Edits to a minibinder against a SUKH-3 immunity protein

The starting design was a 77-residue minibinder that laid its first two helices against its target, the SUKH-3 immunity protein of a toxin-antitoxin system from Actinomycetes. Nothing was assayed, and all structures and effects on binding are a model's predictions.

Target sequence: MISNETMRTLRRAGWTEGRVVDTIKWRLALENDGFSINAAAEAFLAEFGGLAVPEGGPGVARFRGALVFDPLLCIGEEDRFAEWGRLVVEPLSPIGELEDGRFLLGMDAKGTVYAVSSRLGRFDGAETAIDALVLGGAIEWLV

Starting sequence: MSEEERVLAEEAERYYERIEEFRRKAGGGSPRDIEKARRKFDRLEKELRFLYGDVNNYGGFTDEFFYLYFLLLNIFR

Structure prediction before any mutation:
């Protein structure tokens, strides 16, 4: 369940309950660049893809950095996503960026979200991935 | 103090490796290959700028950052 605070934030960014956007162009471009797009990531993008959430001040465990759910921002980094996917033994599909590109965002087949850069962090501290991202949930650094 | 610096040093080492991979792959010929190379360059440069900010906060290896940054720039210049 998406929290009420997360819903309000998403609505200001253009989300509505029941939102569905076409993901085909993203999937084709990303597969052409060497990414795989798992079902959890495609479902996430069908609901939240294309939204940009501005920074939101202090959050639950960290500052609520700006979010952009555009997976094409990850183009060029397929080798990094593959490397980290091997580390967590779960292929990671791109879903966007955090903090104006400080981190790219990857999602595994279970719907867990990761901060991808020279380091790898796992978002936890919230029941849903979207709550962890929007509310400033904790990042557990694996590397 | 040294734990934070050790983490940043490990991060810088991964950037050394990544810049070398990029250098080996640079030199694509098609417009699409050139665009991909430019996006990778922009990403590496952005990440190095964030690393520079972190290094300055801990008083560490600013010279090492500039070396990495100049290596990257020499690929396209």
């Amino acid at each position: 369940m998406i929290s009420n605070e997360t819903m309000r934030t998403l609505r200001r960014a253009g989300w509505t309950e029941g939102r569905v956007v076409d993901t085909i162009k993203w999937r084709l471009a990303l597969e052409n660049d060497g990414f795989s797009i798992n079902a959890a990531a495609e479902a996430f993008l069908a609901e939240f893809g294309g939204l940009a959430v501005p920074e939101g001040g202090p959050g639950v465990a960290r500052f609520r950095g700006a979010l952009v759910f555009d997976p094409l921002l990850c183009i060029g980094e397929e080798d990094r996503f593959a490397e980290w996917g091997r580390l967590v033994v779960e292929p990671l599909s791109p879903i966007g960026e955090l903090e104006d590109g400080r981190f790219l965002l990857g999602m595994d087949a279970k719907g867990t979200v990761y901060a991808v850069s020279s380091r790898l962090g796992r978002f936890d501290g919230a029941e849903t991935a979207i709550d962890a991202l929007v509310l400033g949930g904790a990042i557990e650094w694996l590397v | 103090m040294s734990e934070e610096e050790r983490v940043l040093a490990e991060e810088a080492e991964r950037y050394y490796e990544r810049i070398e991979e990029f250098r080996r792959k640079a030199g694509g010929g098609s417009p699409r290959d050139i665009e991909k190379a430019r996006r990778k360059f922009d990403r590496l440069e952005k990440e190095l700028r964030f690393l520079y900010g972190d290094v300055n906060n801990y008083g560490g290896f600013t010279d090492e950052f500039f070396y990495l940054y100049f290596l990257l720039l020499n690929i396209f210049r």

The binder's first helix ran past the target's Ser118 and Arg119 to an acidic patch around Glu77 and Asp79. Its second helix stretched from the target's Asp33, over Ile75 and the same patch, to Gly101 and Arg102.

Design 1 changed arginine 18 to methionine and arginine 43 to glutamine. Arg18 had formed salt bridges with the target's Glu77 and Asp79, while Arg43 had rested on the target's Glu77 and Leu104 and hydrogen-bonded to its Gly101 backbone. The design ranked far lower, with no reliable placement on the target. Removing two positive charges beside an acidic patch was a plausible cause.

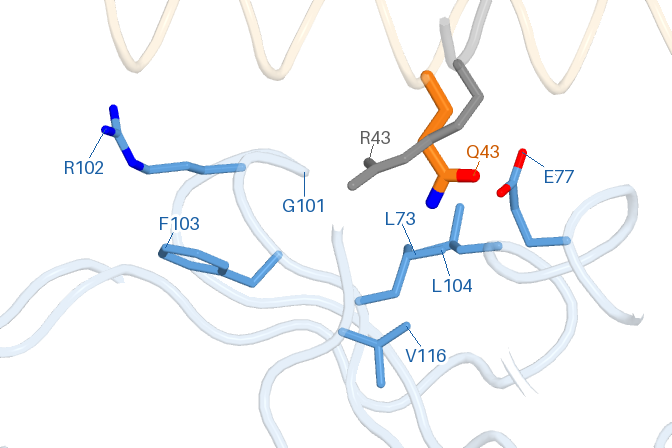
Arginine 43 to glutamine, overlaid on the earlier pose, with the old side chain gray, the new one orange and target residues, including Glu77, Gly101 and Leu104, blue. These views use one predicted model apiece and draw its polar contacts as dashes; the text goes by what most predictions agree on, which may be fewer bonds.

Design 2 paired arginine 43 to glutamine with arginine 39 to phenylalanine, where Arg39 had leaned on the target's Ile75. It was predicted to bind better and became the best design so far. Gln43 preserved the arginine's contacts, and Phe39 lay on Ile75, probably a more natural partner for a nonpolar ring. The binder's Lys36 and Lys46 gained salt bridges to the target's Glu78 and Glu97, respectively, while its Arg18 lost the target's Asp79 and its Lys40 lost Glu77. With Gln43 tolerated here, suspicion for design 1 shifted to the loss of Arg18.

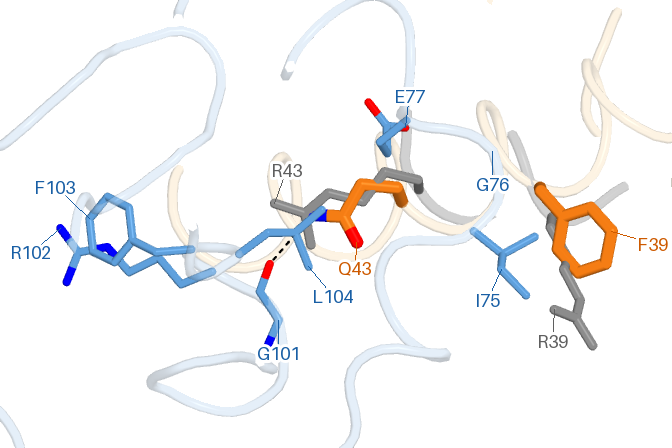
Arginine 43 to glutamine and arginine 39 to phenylalanine near the target's Ile75, Glu77, Gly101 and Leu104.

Design 3 changed lysine 40 to histidine and phenylalanine 41 to glutamine. Lys40 had lain against the target's Gly76 and paired with its Asp79; Phe41 had no lasting contact. The edits were predicted to diminish binding greatly, and the model found no dependable pose. Histidine, shorter and mostly neutral, would be a poor substitute in a salt bridge, though losing Phe41 might also have disturbed the fold.

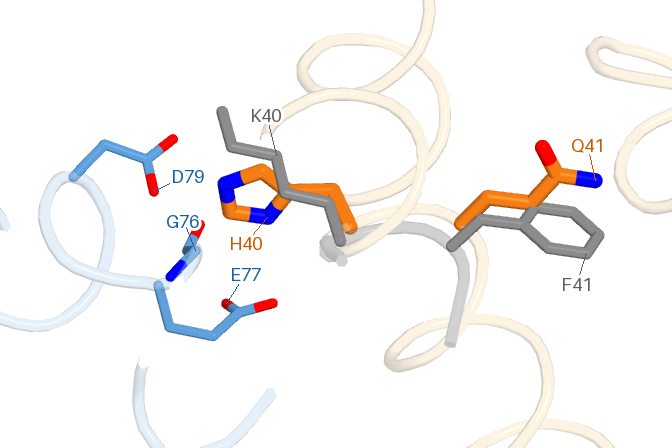
Lysine 40 to histidine and phenylalanine 41 to glutamine, overlaid on the earlier pose near the target's Gly76, Glu77 and Asp79.

Design 4 combined lysine 40 to histidine with glutamate 11 to glutamine. Glu11 had hydrogen-bonded to the target's Ser118 and rested against both it and Arg119. This design ranked far lower and could not be placed with confidence. His40, shared with design 3, was the likelier cause.

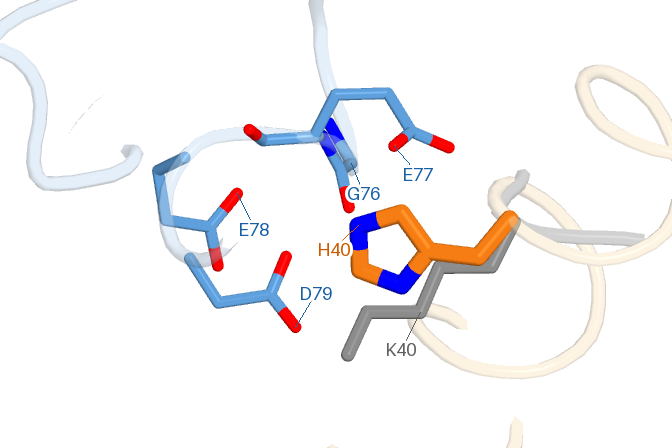
Lysine 40 to histidine, overlaid on the earlier pose beside the target's Gly76 to Asp79.

Design 5 changed valine 7 to asparagine, phenylalanine 50 to histidine, phenylalanine 61 to leucine and glutamate 64 to leucine. Val7 had touched the target's Arg119 and Phe50 its Arg102; the other two, in the third helix, had no steady contact. The design ranked higher and became the best design so far. His50 stayed against Arg102 and added a hydrogen bond to the target's Glu99 backbone, while Asn7 only grazed Arg119. The binder's Arg18 and Asp54 regained salt bridges to the target's Asp79 and Arg102, respectively. A ring that also hydrogen-bonds may have suited this loop, but no edit could be credited alone.

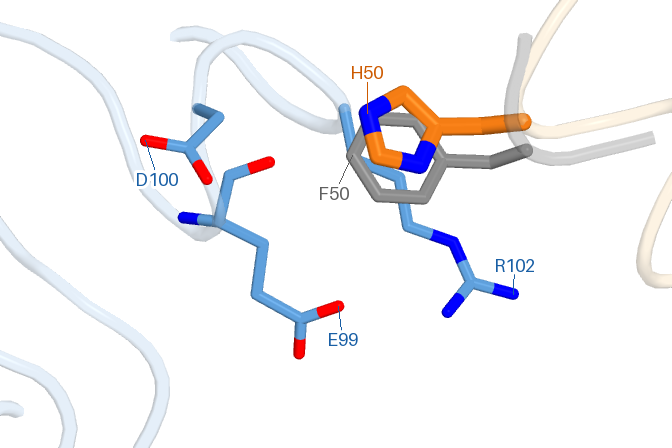
Phenylalanine 50 to histidine beside the target's Glu99, Asp100 and Arg102.

Design 6 changed glutamine 43 to isoleucine and histidine 50 to aspartate. The old residues had hydrogen-bonded to the target's backbone at Gly101 and Glu99, respectively. Predicted binding was far worse, and the pose was uncertain. Isoleucine lacks the polar tip common to arginine and glutamine, and aspartate may have been repelled by the target's Glu99 and Asp100.

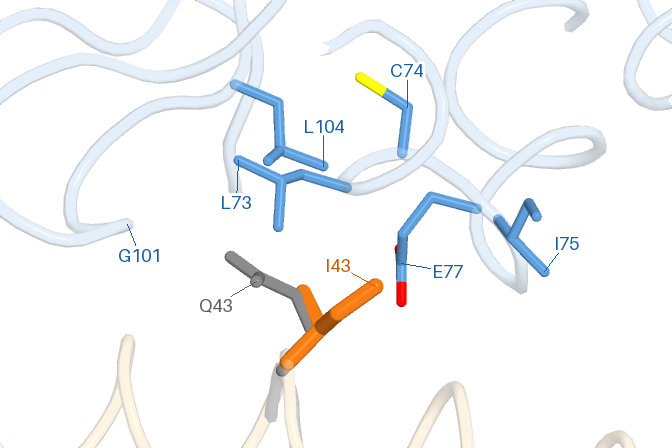
Glutamine 43 to isoleucine, overlaid on the earlier pose near the target's Glu77, Gly101 and Leu104.

Design 7 changed arginine 32 to glutamate and lysine 40 to alanine. Arg32 had paired with the target's Asp33, and Lys40 had bonded to its Asp79 and Gly76 backbone. The pair was predicted to diminish binding sharply, leaving no trustworthy pose. One edit reversed a charge facing an acid and the other removed one, so either could have been responsible.

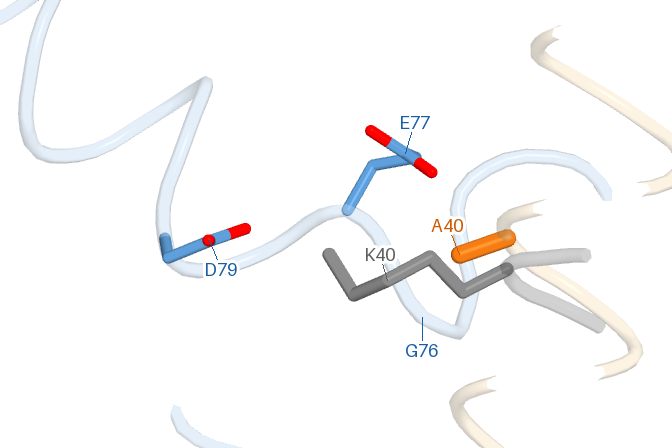
Lysine 40 to alanine, overlaid on the earlier pose near the target's Gly76, Glu77 and Asp79.

Design 8 changed arginine 18 to valine and glutamate 47 to aspartate. Arg18 had bridged the target's Glu77 and Asp79, and Glu47 had paired with its Arg80. The design ranked far lower, without a settled position. Valine could not replace the salt bridges, and aspartate, despite keeping the charge, may have fallen short of Arg80.

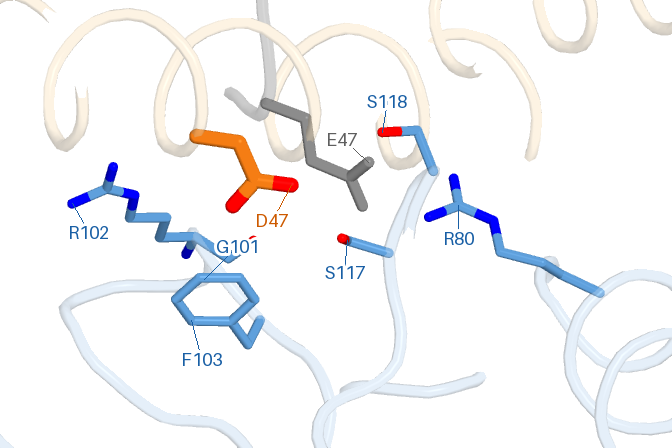
Glutamate 47 to aspartate, overlaid on the earlier pose near the target's Arg80 and Ser117.

Design 9 changed glutamate 11 to glutamine and lysine 46 to arginine. Glu11 had contacted the target's Ser118 and Arg119, and Lys46 had paired with its Glu97. The edits were predicted to boost binding, making this the best design so far. Gln11 kept the same contacts, which further implicated His40 in design 4. Arg46 retained Glu97 and, like the binder's His50, now hydrogen-bonded to the target's Asp100 backbone. Arginine's broad, hydrogen-rich tip may have let it serve both partners, although this edit was not tested alone.

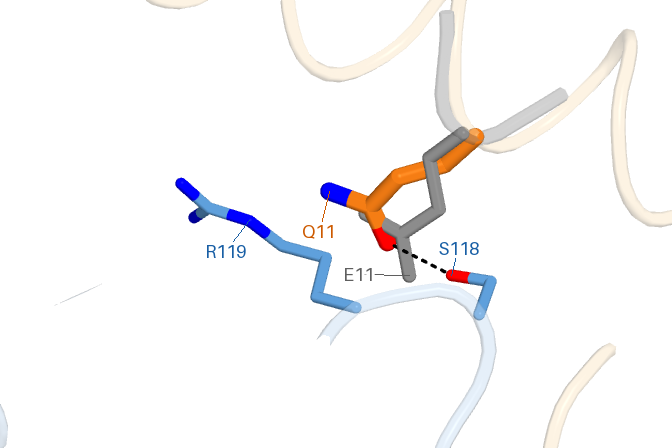
Glutamate 11 to glutamine beside the target's Ser118 and Arg119.

Design 10 changed lysine 36 to glutamate, glutamate 47 to valine, histidine 50 to alanine and aspartate 54 to proline. In order, the old residues had engaged the target's Glu78, Arg80, Glu99–Asp100 backbone and Arg102. It was predicted to bind far worse and had no convincing pose. The edits removed polar partners along the second helix, and proline may have distorted the helix itself.

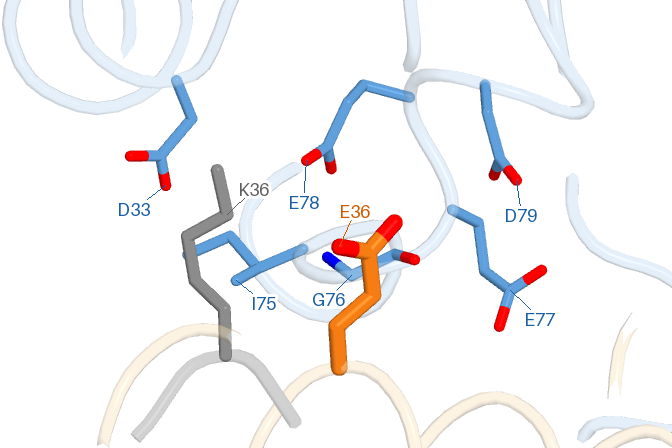
Lysine 36 to glutamate, overlaid on the earlier pose near the target's Asp33, Ile75 and Glu78.

Design 11 changed arginine 23 to alanine and lysine 40 to histidine. Of the two, only Lys40 had steadily touched the target, at Gly76 and Asp79. The design ranked far lower, its placement unresolved. The loss of the lysine's bonds seemed the simplest explanation.

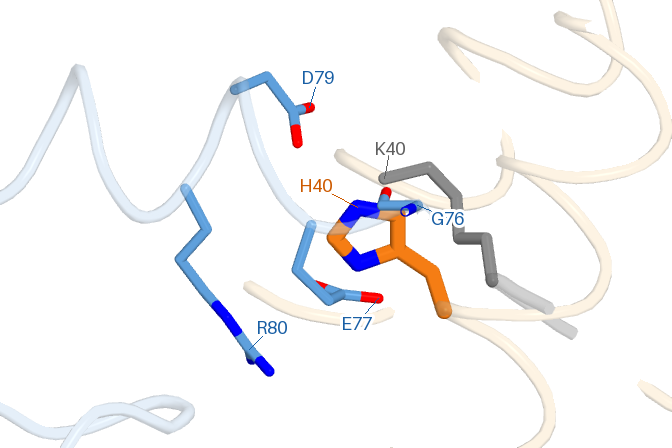
Lysine 40 to histidine, overlaid on the earlier pose near the target's Gly76, Asp79 and Arg80.

Design 12 joined lysine 40 to histidine with glycine 28 to threonine, at a loop position without stable target contact. A large drop in binding was predicted, again with no reliable pose. His40 had now accompanied the same result beside four different edits, strongly suggesting that it was the cause.

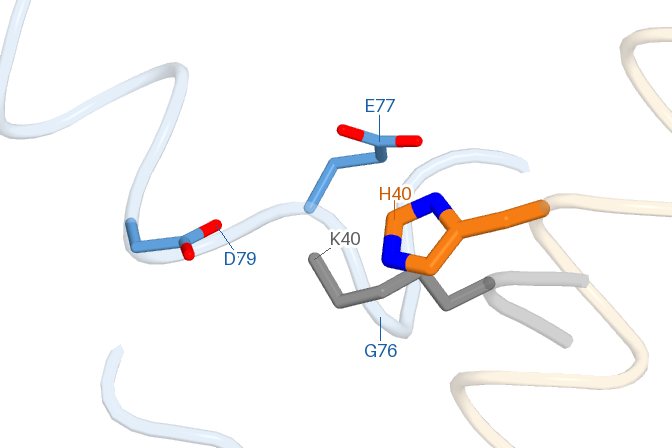
Lysine 40 to histidine near the target's Gly76, Glu77 and Asp79.

Design 13 changed arginine 14 to leucine and histidine 50 to aspartate. Arg14 had hydrogen-bonded to the target's Ser118 backbone, and His50 to its Glu99 and Asp100 backbone. It ranked far lower and was not confidently docked. Leucine's side chain cannot hydrogen-bond, and, as in design 6, aspartate was probably unwelcome beside an acidic loop.

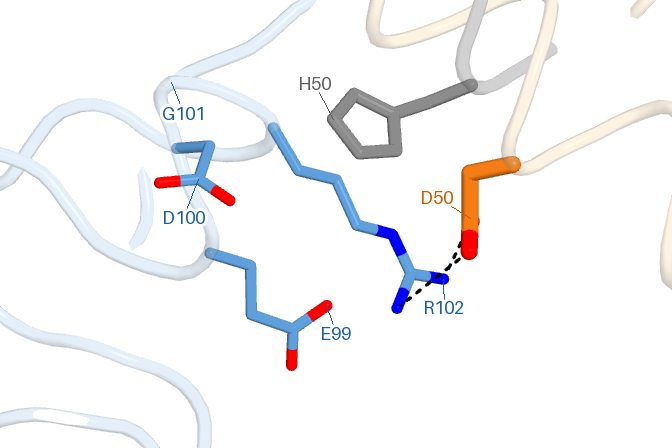
Histidine 50 to aspartate near the target's Glu99, Asp100 and Arg102.

Design 14 changed arginine 18 to methionine, arginine 32 to alanine, histidine 50 to phenylalanine and phenylalanine 65 to valine. The arginines had paired with the target's Glu77, Asp79 and Asp33, His50 had bonded to its Glu99–Asp100 loop, and Phe65 had no steady contact. The design was predicted to bind far worse, with no secure pose. Phe50 had been compatible with earlier poses, so the missing arginines were the stronger suspects.

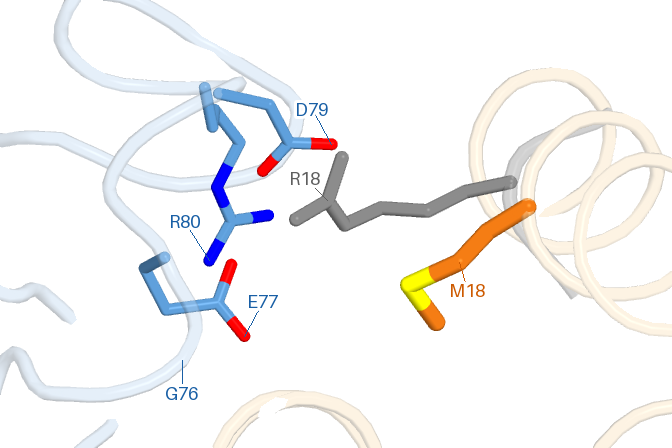
Arginine 18 to methionine, overlaid on the earlier pose near the target's Glu77, Asp79 and Arg80.

Design 15 changed tyrosine 15 to phenylalanine, arginine 18 to serine, lysine 40 to arginine and glutamate 47 to serine. Tyr15 had rested on the target's Ser118, and the others had formed salt bridges within its Glu77–Arg80 stretch. The design ranked far lower, and its pose was unreliable. The serines gave up charge pairing, which could explain the result without implicating Arg40.

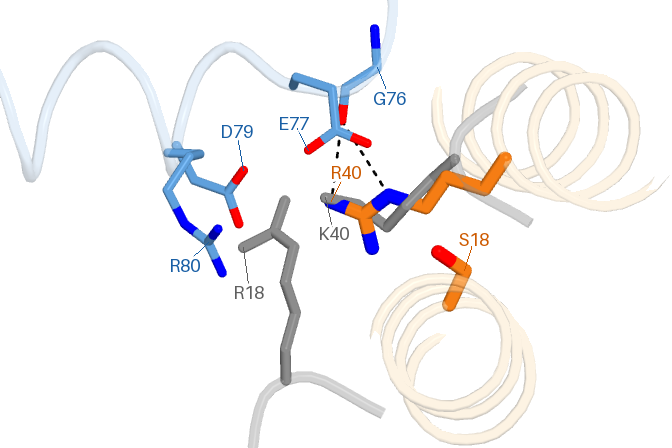
Lysine 40 to arginine and arginine 18 to serine near the target's Glu77, Asp79 and Arg80.

Design 16 repeated arginine 18 to methionine, arginine 32 to alanine and histidine 50 to phenylalanine, adding phenylalanine 66 to asparagine, where there had been no lasting target contact. These edits were predicted to diminish binding greatly, and no clear pose emerged. The resemblance to design 14 pointed to the shared interface edits.

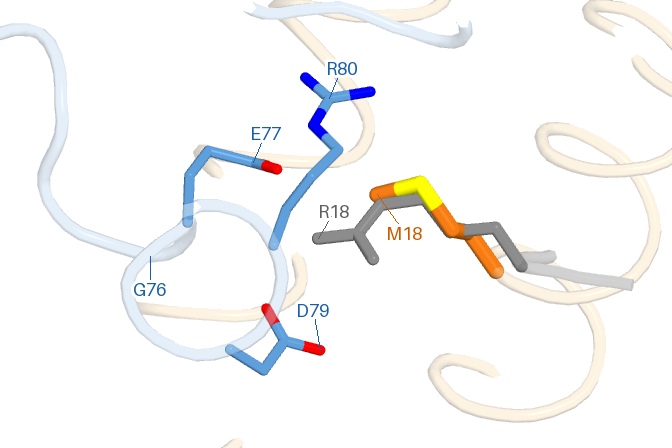
Arginine 18 to methionine, overlaid on the earlier pose beside the target's Gly76, Glu77, Asp79 and Arg80.

Design 17 changed phenylalanine 39 to alanine, histidine 50 to phenylalanine, aspartate 63 to glutamate and leucine 73 to alanine. Phe39 had covered the target's Ile75 and His50 had bonded to its Glu99–Asp100 loop; the others had no steady contact. It ranked lower. Ala39 still touched Ile75, and Phe50 lay on the target's Arg102 without the hydrogen bonds, while the binder's Arg46 lost the target's Glu97 and Asp100. A looser hold on that loop and less cover for Ile75 may both have contributed.

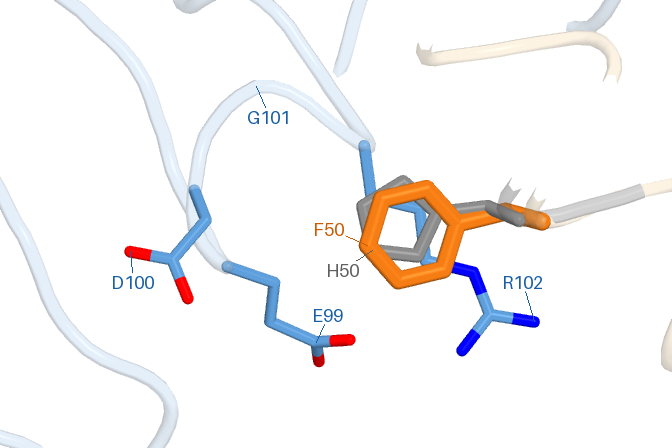
Histidine 50 to phenylalanine near the target's Glu99, Asp100 and Arg102.

Design 9 was the best overall, ranking far higher than the start with a confidently predicted interface. It carried Asn7, Gln11, Phe39, Gln43, Arg46, His50, Leu61 and Leu64.

Final sequence: MSEEERNLAEQAERYYERIEEFRRKAGGGSPRDIEKARFKFDQLERELRHLYGDVNNYGGLTDLFFYLYFLLLNIFR

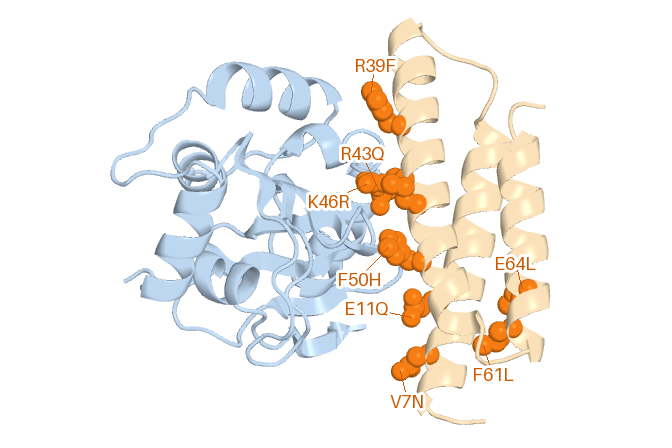
The final complex, with the target pale blue, the binder pale orange and side chains that differ from the start as orange spheres.

The predictions favored long, positive side chains facing the target's acids, above all the binder's Arg18 and Lys40 at the Glu77–Asp79 patch; every design that replaced either ranked far lower, though always with other edits. Binder residues Arg32, Lys36 and Arg46 extended this pattern to the target's Asp33, Glu78 and Glu97, while binder Glu47 and Asp54 met the target's Arg80 and Arg102. The favored binder also offered a nonpolar ring at 39 for the target's Ile75, and hydrogen-bonding side chains at 11 and 14 for its Ser118, at 43 for its Gly101 and at 50 for its Glu99–Asp100 backbone. The predictions argued against histidine at binder position 40, uncharged residues at 18, acids at 32, 36 or 50, and shortening or neutralizing the binder's Glu47.